# Reshaping a minibinder for a Natrialbaceae response regulator

The target, a response regulator from Natrialbaceae (possibly one domain of it): MADDERTHTVTGSHQRTIVVADDEPLYADAHSRMLADRYDVKTVYSGAAALEAVDDSVDVLLVDRRMPSLSGDELLETLAERGATCRTIVVSAIDPSTDALEVKTDGYLTKPVTQRQLADCIERVLE

The starting 65-residue binder: SEAEVQRMSVSAIVDPLFEQQRLQEAVRSGEITGEEAEAARRRMRELHRMINAIIRAFQAYRRAQ

Predicted starting complex, target first:
């Protein structure tokens, strides 16, 4: 049988890149696990690591407000000053009605959050 | 190892989070109402307390290492 050479073009799938930032590693890992079947997820455990992780390839940053050293509020302020283009979602135990966030964010979720809440918010801010 | 304890602890909070999701959906869709919806809300508060307890236990474990 003569050899049959085939060229296969791999159809690329578009997958959004999400950074999950939370200094409580169980929350960071749980949120990342709940998103991993749908998104390309990078998990970081501090504001400083988040600042290094966010670049032009990141579509959404999920960030906790209370992290030691560099808080989520300070991280968001710094990213805005740098002209970062990713969408931002705060995921926090803090109710925004009782401790207002002074920096702009595209979404705000109050812990505990479910996979559906995370995914719905991500898709909403990316519309 | 700490990594193994962390992985197991994450699994222990993910399961209650999926149970919470199922309960939230049942209440929101109207599948359960009245007394059943009130019971579901009590269960969701219990799941929230369970998740917080697991997180605090892991934090204590890390401090003891």
């Amino acid at each position: 049988m003569a050899d049959d050479e085939r060229t296969h073009t791999v159809t690329g799938s578009h997958q959004r890149t999400i950074v999950v930032a939370d200094d409580e590693p169980l929350y960071a890992d749980a949120h990342s696990r709940m998103l991993a079947d749908r998104y390309d997820v990078k998990t970081v455990y501090s504001g400083a690591a988040a600042l290094e992780a966010v670049d032009d390839s990141v579509d959404v940053l999920l960030v906790d407000r209370r992290m030691p050293s560099l808080s989520g509020d300070e991280l968001l302020e710094t990213l805005a000053e740098r002209g970062a283009t990713c969408r931002t979602i705060v995921v926090s135990a803090i109710d925004p009605s009782t401790d207002a966030l002074e920096v702009k964010t595209d979404g705000y979720l109050t812990k505990p959050v479910t996979q559906r809440q995370l995914a719905d918010c991500i898709e909403r801010v990316l519309e | 190892s700490e990594a193994e304890v962390q992985r197991m602890s994450v699994s222990a909070i993910v399961d209650p989070l999926f149970e919470q999701q199922r309960l939230q959906e049942a209440v929101r869709s109207g599948e359960i109402t009245g007394e059943e919806a009130e019971a579901a809300r009590r269960r969701m508060r219990e799941l929230h307390r369970m998740i917080n307890a697991i997180i605090r236990a892991f934090q204590a474990y890390r401090r003891a290492q």

Two binder helices face a site running from target E24 to M34 and from target K111 to Q117. It mixes nonpolar side chains (L26, A30, M34) with charged ones (D29, R33, R116). Every structure and outcome here comes from a prediction model, with nothing measured in a lab.

Each mutant is built on the baseline, the best design so far. Residues are the binder's unless marked as the target's.

## 1. Positions 48 and 52

Problem: What does H48→R/N52→D do in helix 2?

Solution: It brings a large predicted loss. H48 rests on target P112, and N52 grazes target Y27. The mutant has no reliable pose, though new charges may suit these uncharged neighbors poorly.

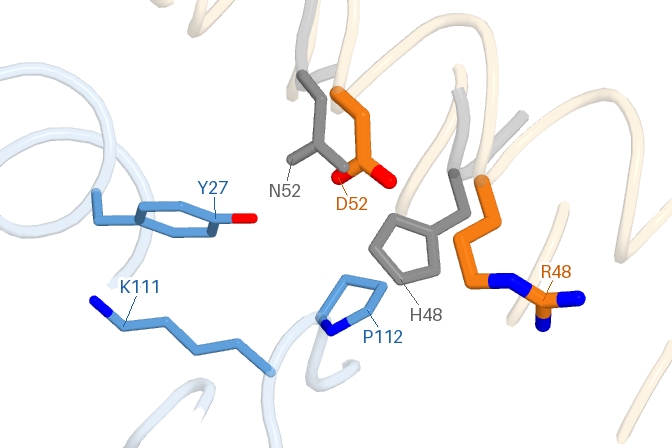
H48→R/N52→D by target Y27, K111 and P112, with old side chains gray, new ones orange and target residues blue. These views use one predicted model apiece and draw its polar contacts as dashes; the text goes by what most predictions agree on, which may be fewer bonds.

## 2. Positions 10 and 20

Problem: How does V10→A/Q20→Y fare in helix 1?

Solution: It scores far below the baseline. V10 covers target L26, D29 and A30, while alanine retains only D29. Y20 packs on target P112 and T114, and I13 gains target Y27, but Q21 loses its packing on target R116 and F58 loses target P25. The scattered changes suggest a shifted fit.

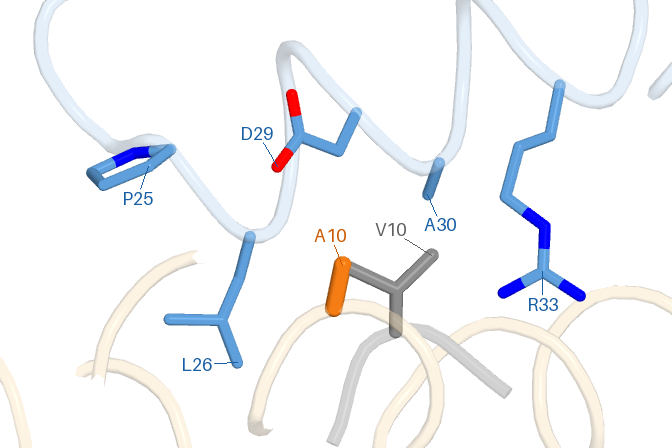
V10→A by target L26, D29 and A30.

## 3. Positions 18 and 55

Problem: What follows from F18→W/I55→A, one mutation per helix?

Solution: Predicted affinity decreases sharply, and the pose becomes uncertain. Tryptophan may crowd target M34 and Q115, where F18 sits. Alanine may be too short to replace I55 against target L26 and Y27.

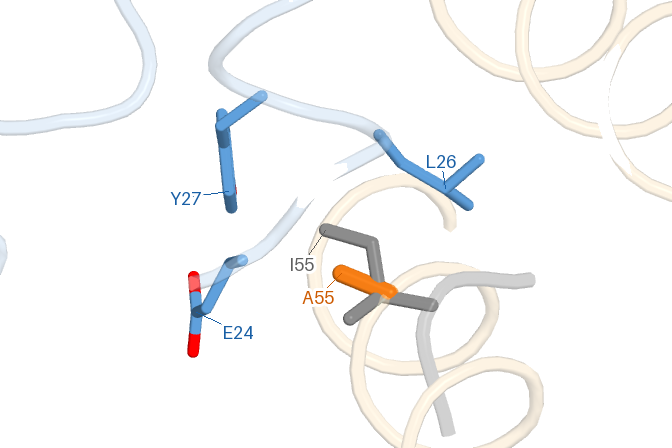
I55→A by target E24, L26 and Y27.

## 4. Positions 18 and 59

Problem: How does the model rate F18→D/Q59→N?

Solution: The pair is strongly disfavored and cannot be placed reliably. Aspartate replaces the ring against target M34 with a charge, a probable mismatch. The shorter asparagine may also miss Q59's hydrogen bond to target E24.

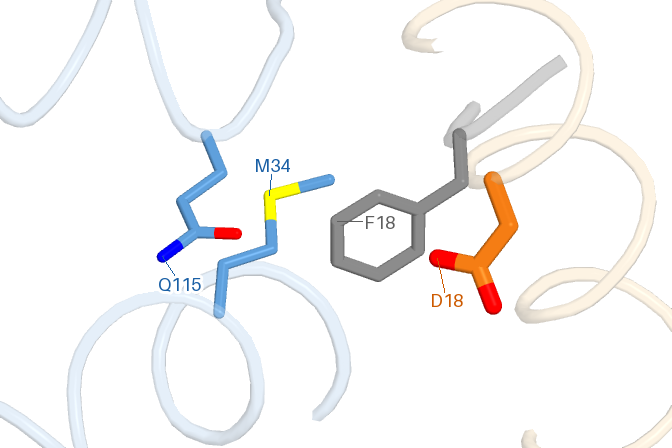
F18→D by target M34 and Q115.

## 5. Positions 6 and 10

Problem: What comes of Q6→N/V10→W, early in helix 1?

Solution: The model finds binding much less likely and settles on no pose. Q6 lies against target P25 and hydrogen-bonds to target D29, so shortening it could matter. Tryptophan may also overfill valine's space beside target L26 and A30.

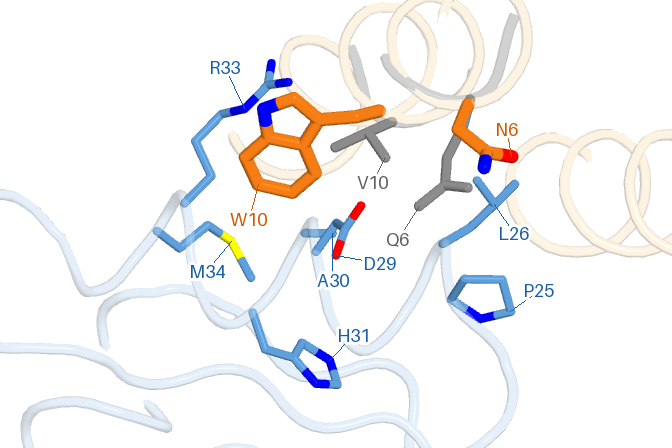
Q6→N/V10→W laid onto the baseline pose, by target P25, L26, D29 and A30.

## 6. Positions 6 and 58

Problem: Where does Q6→N/F58→R land?

Solution: It scores far below the baseline. N6 keeps the hydrogen bond to target D29, and R58 still meets target L26, but both positions lose target P25. Uncovering that nonpolar ring plausibly contributes.

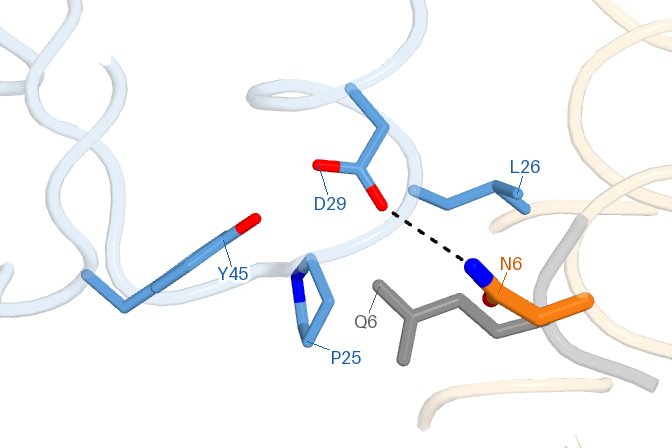
Q6→N by target P25, L26 and D29.

## 7. Positions 17, 25 and 54

Problem: What is the effect of L17→K/E25→K/I54→V?

Solution: The predicted loss is large, with no dependable pose. Lysine replaces the leucine packed on target M34, and E25's salt-bridge partner, target R116, would now face a like charge. I54 only brushes target L26, making the lysines the likelier culprits.

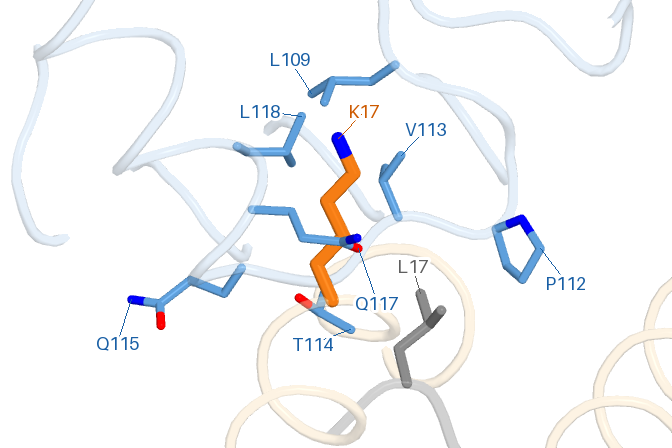
L17→K laid onto the baseline pose, by target P112, V113, T114 and Q115.

## 8. Positions 18 and 33

Problem: How does F18→Y/T33→V, in helix 1 and the loop, compare?

Solution: It is a predicted gain and becomes the baseline. Y18 preserves the ring's packing on target M34 and Q115, adding a hydroxyl that may suit this partly polar spot. Position 33 has no lasting target contact either way, so the contacts leave the gain unexplained.

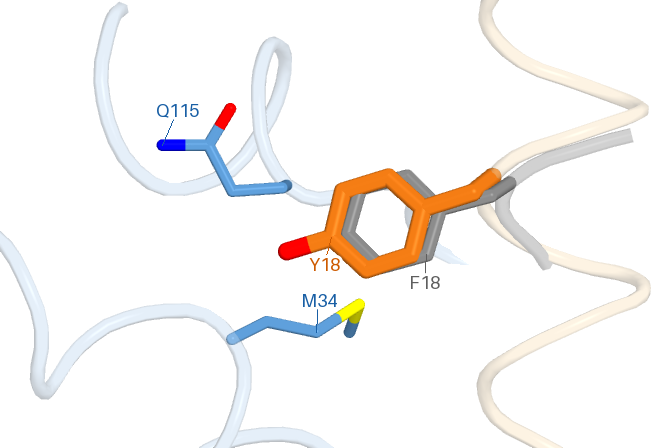
F18→Y by target M34 and Q115.

## 9. Positions 6, 11 and 48

Problem: What does the model make of Q6→Y/S11→E/H48→M?

Solution: Predicted affinity decreases steeply. The mutations disturb Q6's hydrogen bond to target D29, S11's to target R33, and H48's packing on target P112. Glutamate could in principle pair with that arginine, but no trustworthy pose emerges to show it.

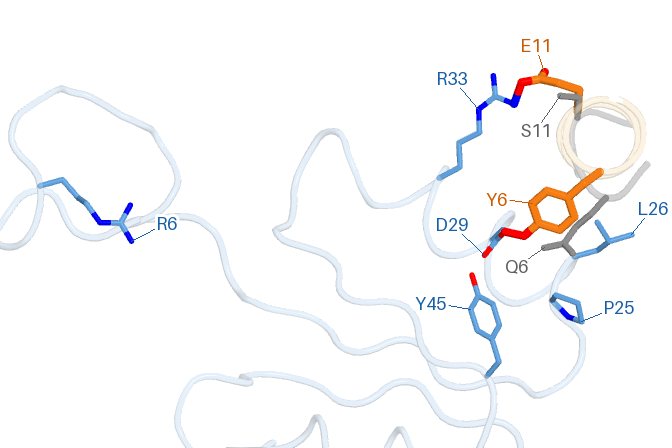
Q6→Y/S11→E by target P25, D29 and R33.

## 10. Positions 10 and 18

Problem: What happens with V10→I/Y18→F?

Solution: The calculation strongly disfavors it, leaving the pose unresolved. V10 now nestles among target L26, D29, A30 and R33, where an extra carbon may not fit. Restoring F18 against target M34 and Q115 may also cost something, although the starting design docks with it.

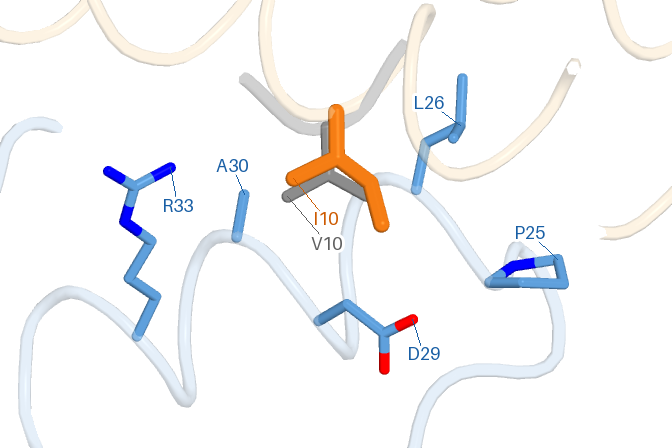
V10→I by target L26, D29, A30 and R33.

## 11. Positions 10, 17 and 62

Problem: How is V10→P/L17→F/R62→H rated?

Solution: It falls far below the baseline and lacks a credible pose. Proline may distort helix 1 beside target L26 and A30. Phenylalanine adds bulk where L17 meets target M34, and histidine may not match R62's reach to target P25.

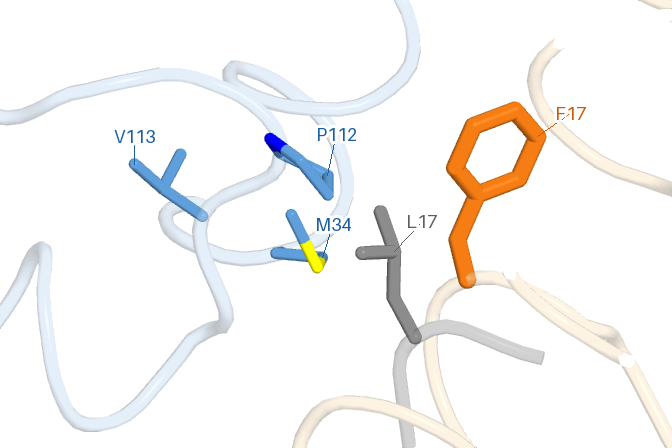
L17→F laid onto the baseline pose, by target M34, P112 and V113.

## 12. Positions 10 and 24

Problem: Which way does V10→N/Q24→M move the prediction?

Solution: Binding becomes much less likely, by the model, and the placement is uncertain. Asparagine's polar amide may be ill suited to lying against target L26 and A30. Methionine removes another amide, one that skims target T114 and Q117.

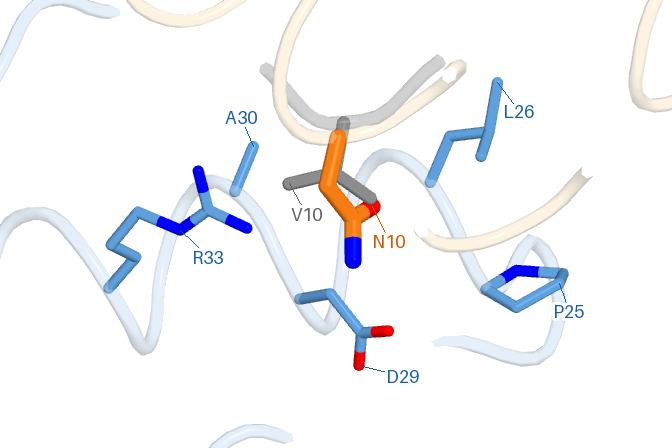
V10→N laid onto the baseline pose, by target L26, D29, A30 and R33.

## 13. Positions 24 and 52

Problem: What results from Q24→G/N52→M?

Solution: The result is a large predicted loss, without a firm pose. Q24 only skims target T114 and Q117, and N52 target Y27, so contacts explain little. Glycine's flexibility may loosen helix 1.

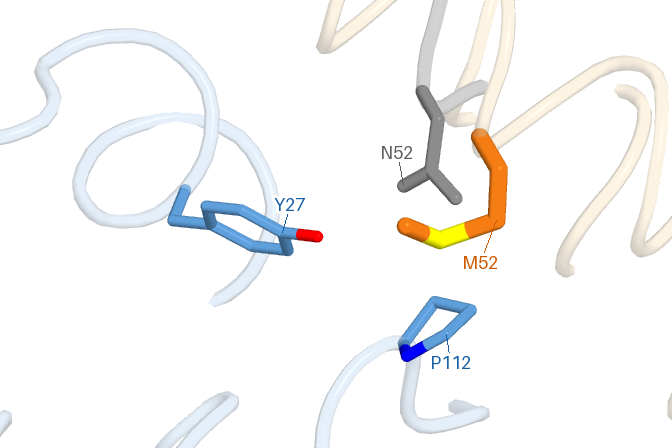
N52→M by target Y27 and P112.

## 14. Positions 21 and 48

Problem: How does Q21→E/H48→Q affect the design?

Solution: Predicted affinity decreases greatly. Q21 hydrogen-bonds to the backbone of target Q115 and R116. E21 loses those bonds and the R116 packing, staying on target T114 and bonding to target Q117. Q48 trades target P112 for a hydrogen bond to target Y27, while Q6 and F58 leave target P25. The new bonds apparently fail to compensate.

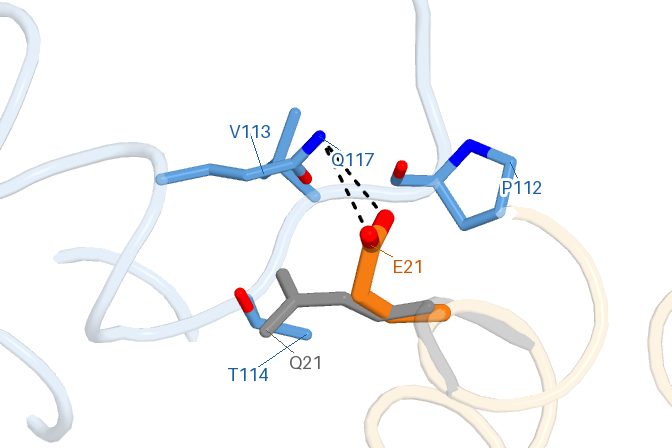
Q21→E, with the old binder laid onto the new pose, by target T114 and Q117.

## 15. Positions 8, 20 and 31

Problem: What does M8→R/Q20→Y/E31→A do, across helix 1 and the loop?

Solution: It is favored by the calculation and becomes the baseline. Q20 lies on target T114, whereas Y20 packs on target P112, and aromatic rings often sit well on proline. Positions 8 and 31 make no steady target contact before or after. Still, tyrosine cannot take sole credit, and it also appears in disfavored mutant 2.

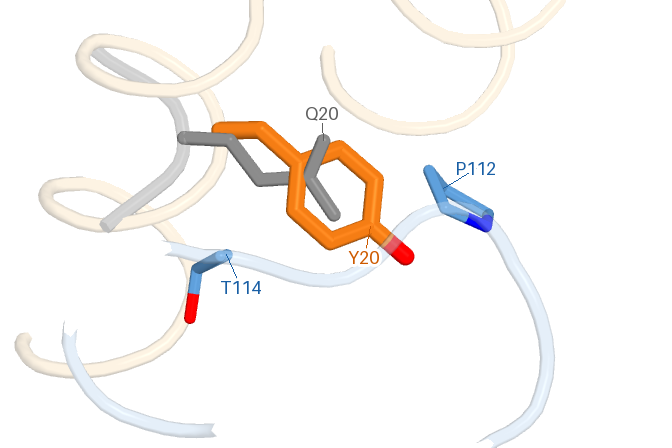
Q20→Y by target P112 and T114.

## 16. Positions 10 and 16

Problem: How does V10→A/P16→K fare in helix 1?

Solution: It scores above the baseline and replaces it. A10 only grazes the patch V10 covered, target L26, D29 and A30, while V14 gains target M34. Position 16 makes no steady contact, but removing proline may regularize the helix. Mutant 2 also carries A10 and Y20, so their value seems to depend on the surrounding sequence.

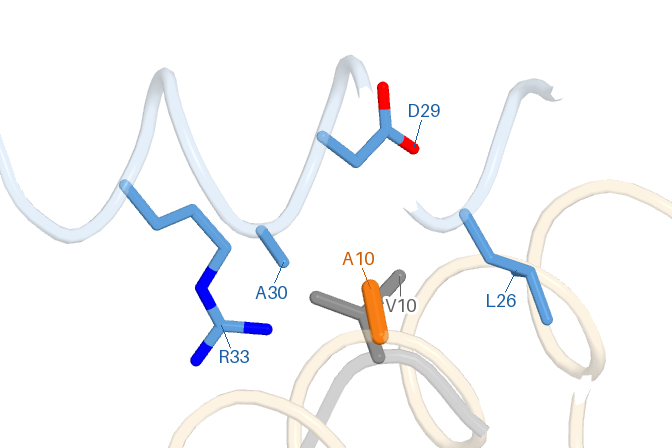
V10→A by target L26, D29, A30 and R33.

## What this target wants

Mutant 16 is the best design, with a confidently modelled interface and a score far above the start. It carries M8→R/V10→A/P16→K/F18→Y/Q20→Y/E31→A/T33→V.

Its sequence: SEAEVQRRSASAIVDKLYEYQRLQEAVRSGAIVGEEAEAARRRMRELHRMINAIIRAFQAYRRAQ

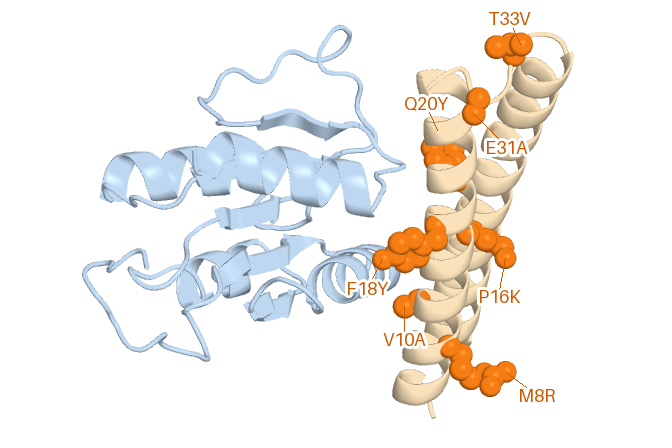
The final complex, with the target pale blue, the binder pale orange and side chains that differ from the start as orange spheres.

The predictions favor a nonpolar core: I13, V14 and L17 over target L26, A30 and M34, with I51, I55 and F58 covering target P25 to Y27. They also favor rings, with Y18 on target M34 and Q115, and Y20 and H48 on target P112. Position 10 appears to need a small nonpolar side chain, valine or alanine depending on context.

The favored designs keep their polar anchors. Q6 pairs with target D29, S11 with target R33, Q59 with target E24, E25 with target R116, and Q21 with the backbone of target Q115 and R116.

The predictions argue against charges at 17, 18, 21 or 58, a positive charge facing target R116, extra bulk at 10, uncovering target P25, and introducing proline or glycine into helix 1. Because every mutant combines mutations, these preferences for individual positions remain inferences.